Side-chain swaps in a minibinder against lumazine synthase

The target is 6,7-dimethyl-8-ribityllumazine synthase from Pentapetalae.

Target sequence: MFSCDSCGLFSLTNFIWGQHKVVARFNEIVTKQLLEGALETFKKYSVREEDIDVVWVPGSFEIGVVADRLGRSRNYHAVLCIGAVIRGDTSHYEAVANTAASGVFSAGLNSGVPCIFGVLTCDNMEQALNRAGGKSGNKGAEAAVTAIEMASLFEHHLK

Starting binder, the first baseline: PNMRIEPRASRRARRRARREARRLGLPEPPRGVVIVAADGSDEPLSPEQMAEMLARVDAFLADQ

Co-folded model of the target and the binder:
């Protein structure tokens, strides 16, 4: 009454589930650090907290579609997209990274609102942490500066 | 779908400020910014999940 599926499936299911939880936890931590960097930058440049909305999406596959919808709404001067795609944490690294980048680019073209790609695409977690407030700065903060610059450019020079 | 919205400010206050600037003939205050933050999922949404997510985005935009 013992099947190969039951013994292998039970062990594999626990491993996959545990691995998924660990990956999601690390990526969320990185994205939260990018978000904090972006928020600190907006505050530094006098963007009021009441003028900032934050929308969490399940993953980087969805960034572009959501950015397009938000940009088309004309409620915003800029759409800042942040996240982390880490090689080795996903079997879909190239697909996720490429879809996110293409999606954000298309959102900017289609909406006519600056859509800034602030998603880390890294080889490992150490690299991601270094660029999310570590030794190499904060990509979220850098992308927030770009968002402010592009919003100002569109408002004052490219109307 | 695992989507959540964290409004940081009253959108009504932004609308009021813009209306007041227009009424007084002043430059309008800047529109806000939005941050789209990706959680850690590497699984694309199904078409049904995508439609639900976009409906939530539309509801969020309509509520302002």
């Amino acid at each position: 009454m013992f099947s190969c599926d039951s013994c292998g499936l039970f062990s594999l299911t626990n491993f996959i589930w545990g691995q998924h939880k660990v990956v999601a936890r690390f990526n969320e931590i990185v994205t939260k650090q990018l978000l904090e960097g972006a928020l600190e930058t907006f505050k530094k440049y006098s963007v009021r907290e009441e003028d900032i909305d934050v929308v969490w999406v399940p993953g980087s596959f969805e960034i572009g579609v959501v950015a397009d919808r938000l940009g088309r709404s004309r409620n915003y001067h800029a759409v800042l997209c942040i996240g982390a795609v880490i090689r080795g944490d996903t079997s879909h690294y190239e697909a996720v990274a490429n879809t996110a980048a293409s999606g954000v680019f298309s959102a900017g073209l289609n909406s006519g609102v600056p859509c800034i790609f602030g998603v880390l695409t890294c080889d490992n977690m150490e690299q991601a942490l270094n660029r999310a407030g570590g030794k190499s700065g904060n990509k979220g903060a850098e992308a927030a500066v770009t968002a402010i610059e592009m919003a100002s450019l569109f408002e004052h020079h490219l109307k | 779908p695992n989507m959540r919205i964290e409004p940081r400010a009253s959108r009504r206050a932004r609308r009021r400020a813009r209306r007041e600037a227009r009424r007084l003939g002043l430059p309008e205050p800047p529109r806000g910014v939005v941050i789209v933050a990706a959680d850690g999922s590497d699984e694309p949404l199904s078409p049904e999940q995508m439609a639900e997510m976009l409906a939530r985005v539309d509801a969020f935009l309509a509520d302002q």

All structures and binding outcomes here are computed rather than measured.

The first design carries p.Val34Gln in the binder's second strand, where valine contacts target Asp53, Leu70, Tyr76 and Val79. Relative to the baseline, the swap weakens the predicted association. The pose shifts, placing Gln34 among target Leu35, Phe42, Ile52 and Leu80, a hydrophobic setting that probably suits an amide poorly.

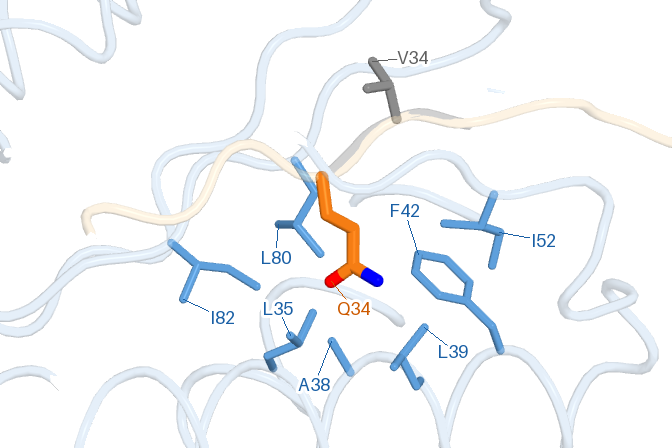
p.Val34Gln near target Leu35, Phe42 and Leu80, with the old side chain gray, the new one orange and target residues blue. Throughout, dashed lines are the polar contacts of just the one model drawn; a bond that most other predictions lack is treated as absent in the text.

Next come p.Glu6Val, p.Val34Met and p.Asp39Ile. First-strand Glu6 hydrogen-bonds to target Trp56, Val34 meets target Leu70, and loop residue Asp39 lies near the like-charged target Glu28. The combination appears inconsequential for predicted binding. Val6 loses Trp56, Met34 adds target Val54 and Val55, and Ile39 removes the charge conflict, so gains and losses may cancel.

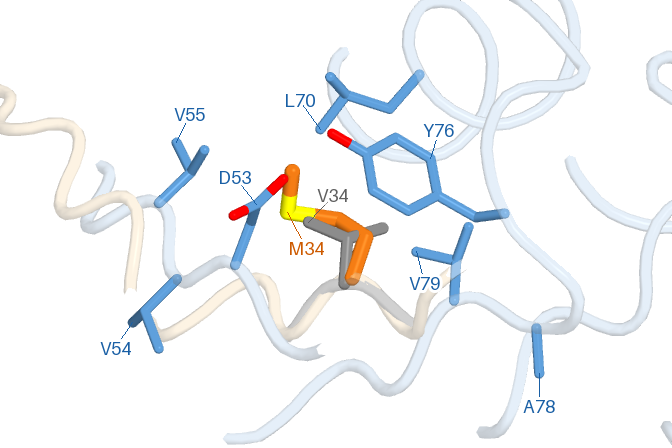
p.Val34Met with target Val54, Val55 and Leu70.

The swaps p.Val36Arg and p.Leu54Tyr replace a strand valine nestled against target Val57, Ile63 and Val66 and a second-helix leucine touching target Val65 and Arg69. This binder is predicted to grip the target far less firmly than the baseline. No reliable pose emerges. Burying a charge at position 36 is a plausible cause, though the tyrosine may contribute.

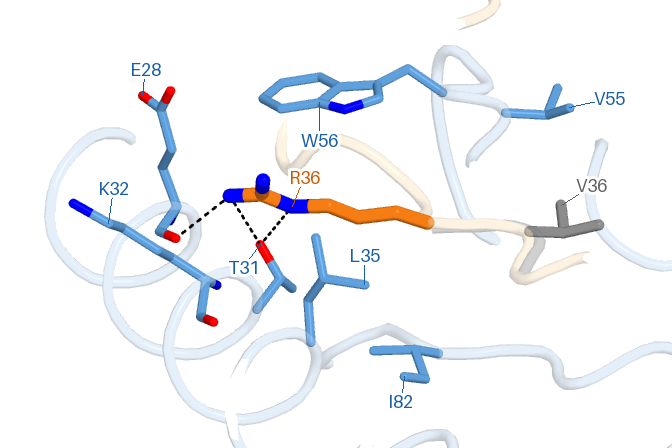
p.Val36Arg with target Leu35, Trp56 and Ile82.

Another design combines p.Pro30Leu, p.Gly32Phe and p.Asp42Gly. Loop residue Pro30 grazes target His77, strand residue Gly32 pairs with its backbone, and loop residue Asp42 hydrogen-bonds to target Thr90. Predicted affinity improves, making this the baseline. Leu30 reaches target Ala151 and Glu155, Phe32 settles among target Phe42, Val47, Ala78, Ala147, Ile148 and Ala151, and Gly42 gives up Thr90. The strand slips by one residue, so binder Val34 now faces target Leu35, Leu80 and Ile82. Added hydrophobic burial probably helps, although no swap is isolated.

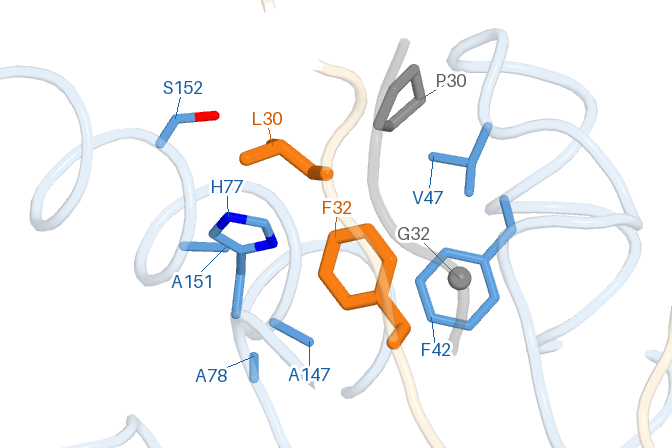
p.Gly32Phe and p.Pro30Leu with target Phe42, His77 and Ala151, the old binder laid onto the new pose.

The set p.Arg4Phe, p.Phe32Met and p.Val34Lys alters a first-strand arginine resting against target Trp56 and the two pocket-facing residues just described. One would expect this variant to bind more weakly than the baseline. Phe4 keeps Trp56 and Lys34 extends along nonpolar residues, while Met32 loses target Val47, Ala147 and Ala151. A less completely filled pocket is one possible explanation.

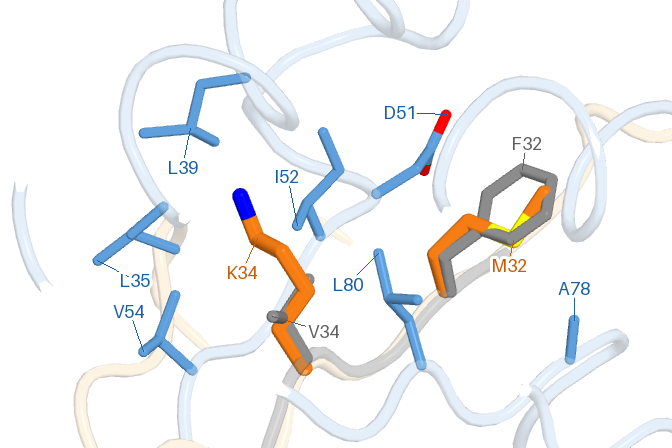
p.Phe32Met and p.Val34Lys with target Leu35, Ala78 and Leu80.

In the binder's loops, p.Met3Val and p.Pro29Asn replace a methionine skimming target Val55 to Val57 and a proline touching target Asp51. The pair leaves the predicted association essentially unaltered. Val3 remains peripheral and Asn29 hydrogen-bonds to Asp51, apparently an even trade.

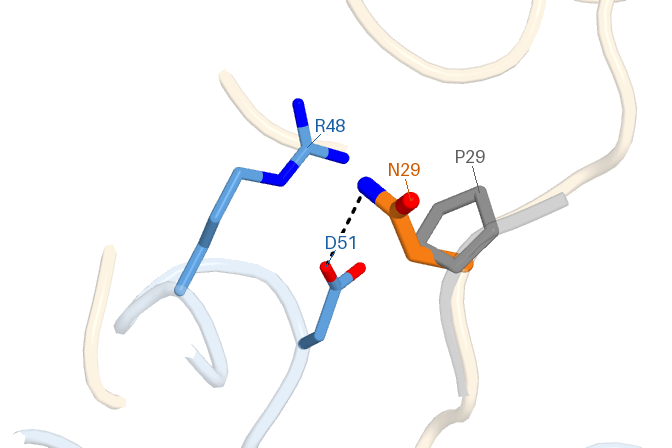
p.Pro29Asn with target Arg48 and Asp51.

The swaps p.Ile35Val and p.Ala37Pro fall in the second strand. Ile35 contacts target Val57, Val66, Leu70 and Cys81, among others, while Ala37 pairs with the backbone of target Ile82. Together they appear inconsequential for modelled binding. Val35 reaches fewer residues, and Pro37, lacking an amide hydrogen, loses the pairing but adds target Gly83. The remaining strand bonds may suffice.

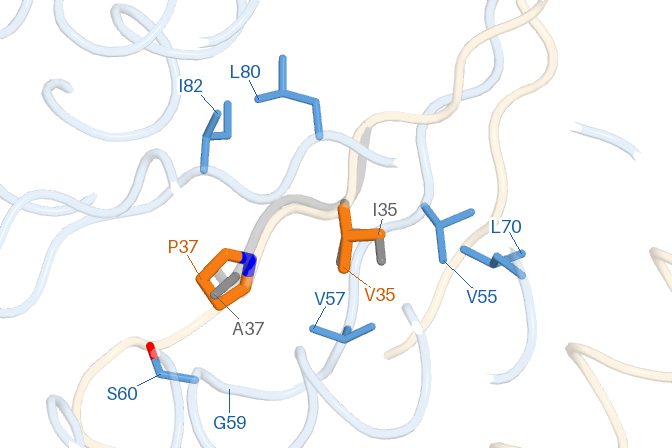
p.Ile35Val and p.Ala37Pro with target Val57, Gly59 and Ile82.

On its own, p.Met3Phe replaces the loop methionine that brushes target Val55 to Val57. The resulting binder is predicted to grip more firmly and becomes the baseline. Phe3 makes only light contact, now including target Pro58, and binder Arg31 gains a salt bridge to target Asp51. These small changes do not clearly explain the gain.

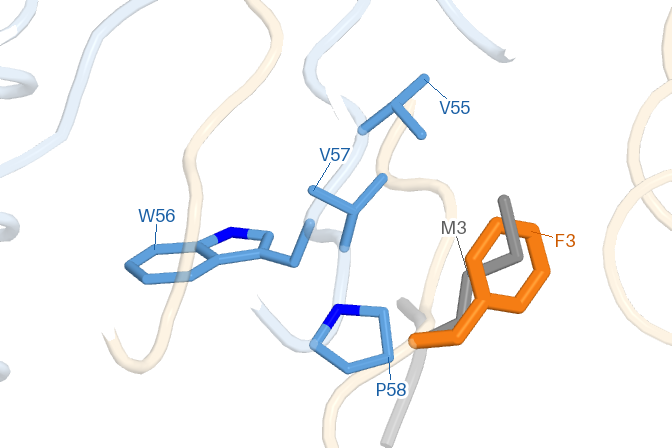
p.Met3Phe with target Val55, Trp56, Val57 and Pro58.

The next design has p.Arg14Glu, p.Leu45Ala and p.Leu61Ile. First-helix Arg14 forms a salt bridge with target Asp53, loop residue Leu45 contacts target Pro58 and Glu62, and second-helix Leu61 meets target Leu70 and Ser73. Predicted affinity diminishes versus the baseline. Glu14 loses the bridge and sits near target Asp51, Ala45 loses Pro58, and Ile61 adds target Arg69. Charge repulsion and reduced packing may both contribute.

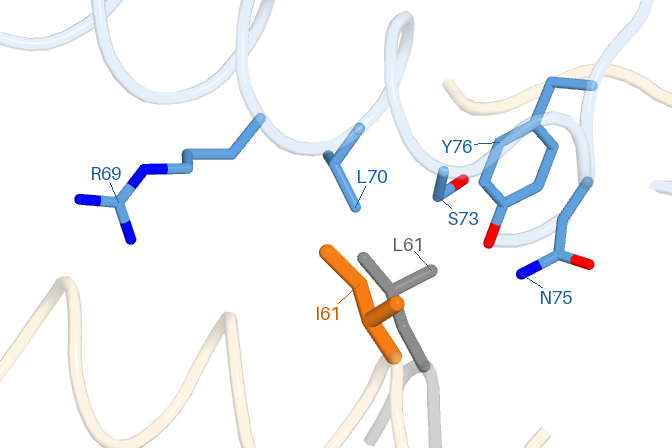
p.Leu61Ile with target Arg69, Leu70 and Ser73.

With p.Ile5Leu, the change falls on a first-strand residue lying against target Val55. One would expect this variant to bind more weakly than the baseline. Leu5 keeps the contact, but binder Arg31 loses its bridge to target Asp51. Local contacts offer little explanation, though β-branched isoleucine generally suits strands better.

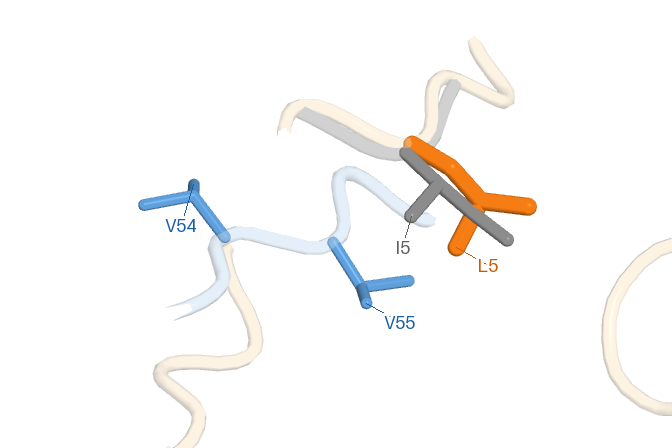
p.Ile5Leu with target Val54 and Val55.

The pair p.Arg31Phe and p.Ile35Val changes the second strand, where Arg31 bridges to target Asp51 and Asp53 and Ile35 contacts target Val57, Val66 and Leu70. The predicted association strengthens, and this design becomes the baseline. Phe31 gives up the salt bridges and lies against target Asp51, Tyr76 and His77, while Val35 loses Leu70 and other contacts. Aromatic packing may account for the gain, but neither swap is tested alone.

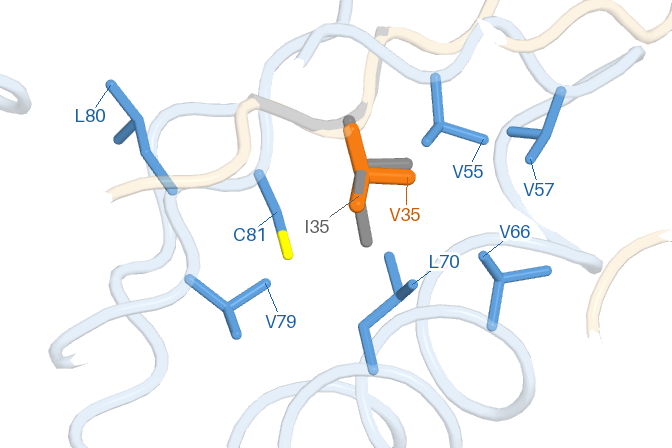
p.Ile35Val with target Val57, Val66 and Cys81.

Next, p.Glu6Gln and p.Asp58Phe remove two acids, the strand residue hydrogen-bonded to target Trp56 and a second-helix residue bridged to target Arg69. The pair appears detrimental to predicted binding. Gln6 preserves its contacts, whereas Phe58 merely touches Arg69, which binder Leu54 no longer reaches. The lost salt bridge is the likelier cause.

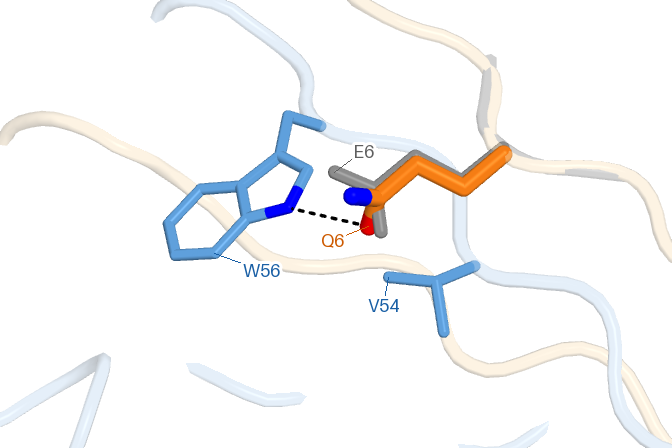
p.Glu6Gln with target Val54 and Trp56.

Another design joins p.Val34Lys, at the strand position facing target Leu35, Leu80 and Ile82, with p.Gly42Tyr, at a loop position grazing target Phe61. It is predicted to grip about as firmly as the baseline. Lys34 retains the backbone pairing and nonpolar contacts, and Tyr42 reaches target Thr90 and Val96. Either lysine's long aliphatic stem is tolerated or the tyrosine offsets its cost.

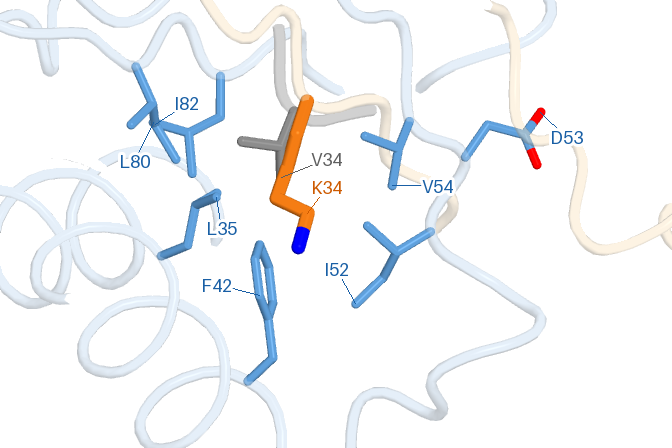
p.Val34Lys with target Leu35, Ile52, Leu80 and Ile82.

The swap p.Phe3Tyr adds a hydroxyl to the loop ring that now contacts target Val57. Predicted affinity diminishes versus the baseline. Tyr3 touches target Pro58 instead, perhaps because the hydroxyl is unwelcome beside valine.

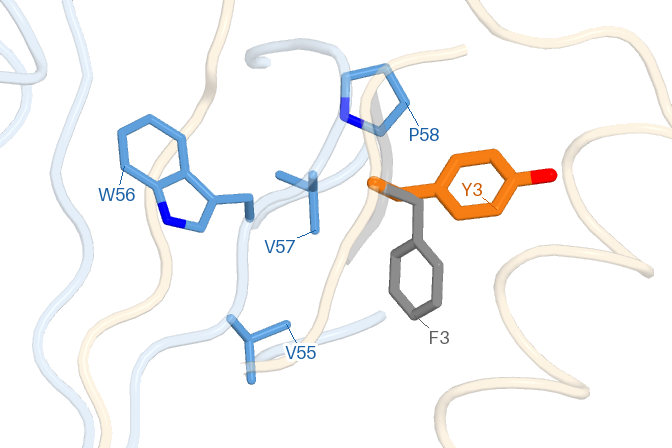
p.Phe3Tyr with target Val57 and Pro58.

In the first helix, p.Ala17Ile enlarges a residue that scarcely reaches target Arg48. One would expect this variant to bind more weakly than the baseline. Ile17 gains no real contact, while binder Arg18 loses its hydrogen bond to target His77 and salt bridge to target Glu155. The extra bulk may disturb the helix's placement.

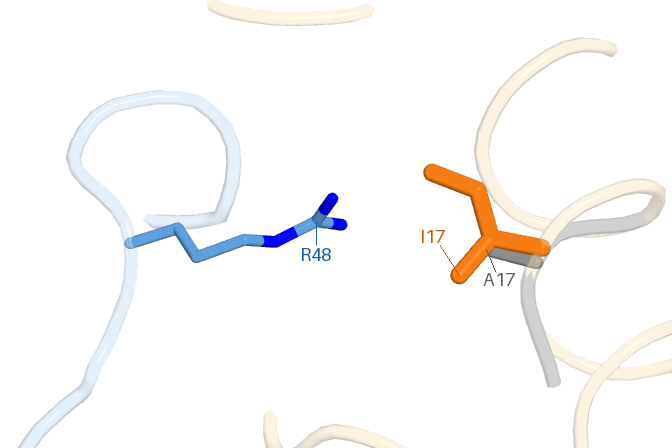
p.Ala17Ile with target Arg48.

The swaps p.Leu30Gly and p.Phe32Gly remove a loop side chain touching target His77, Ala151, Ser152 and Glu155 and the strand ring enclosed by target Phe42, Val47 and Ile148. The predicted association weakens greatly relative to the baseline. Gly30 makes only glancing contact, and Gly32 switches its backbone pairing from target Asp51 and Asp53 to His77 and Ala78. Lost burial and added flexibility probably both matter.

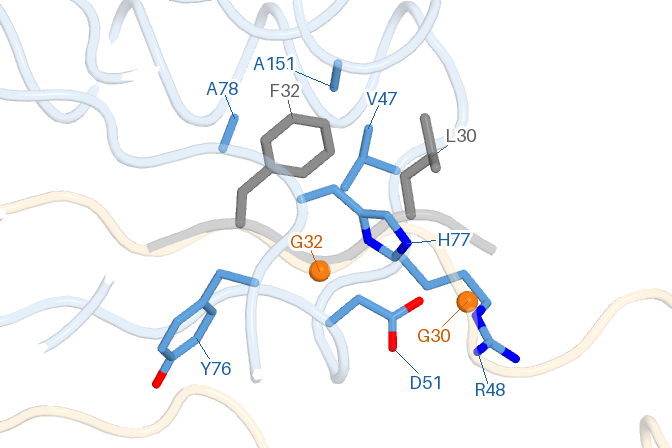
p.Phe32Gly and p.Leu30Gly with target Val47, His77 and Ala151.

The best design carries p.Met3Phe, p.Pro30Leu, p.Arg31Phe, p.Gly32Phe, p.Ile35Val and p.Asp42Gly. Its interface is confidently modelled, and its predicted binding is far better than that of the starting binder.

Final sequence: PNFRIEPRASRRARRRARREARRLGLPEPLFFVVVVAADGSGEPLSPEQMAEMLARVDAFLADQ

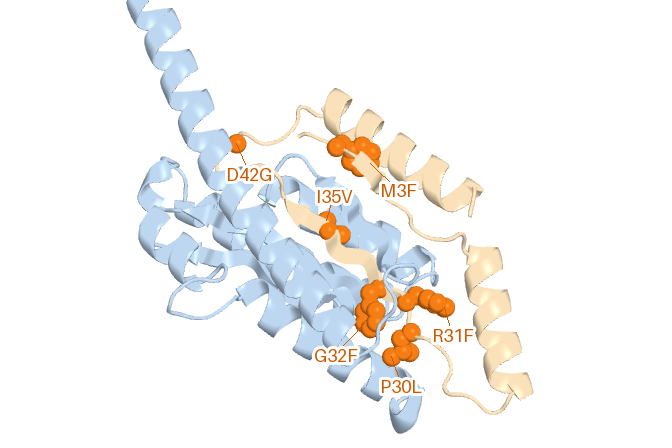
The final complex, with the target pale blue, the binder pale orange and side chains that differ from the start as orange spheres.

The predictions favor a binder whose residues 31 to 38 form a strand paired on both sides, with target Asp51 to Val57 and His77 to Ile82. They favor leucine at binder position 30 and phenylalanine at 32, filling the surface around target Phe42, Ile148 and Ala151, with an aromatic ring at 31 beside target Tyr76 and compact nonpolar residues at 33 to 36. Along the binder's first strand and the loop before it, Phe3 is preferred to methionine or tyrosine, and Ile5 to leucine. Binder Arg14, Arg18 and Asp58 appear worth keeping opposite target Asp53, Glu155 and Arg69, respectively, although none is changed alone. The predictions disfavor glycine at both 30 and 32 and isoleucine at 17, as well as, in the starting pose, glutamine at 34 and arginine at 36 combined with tyrosine at 54.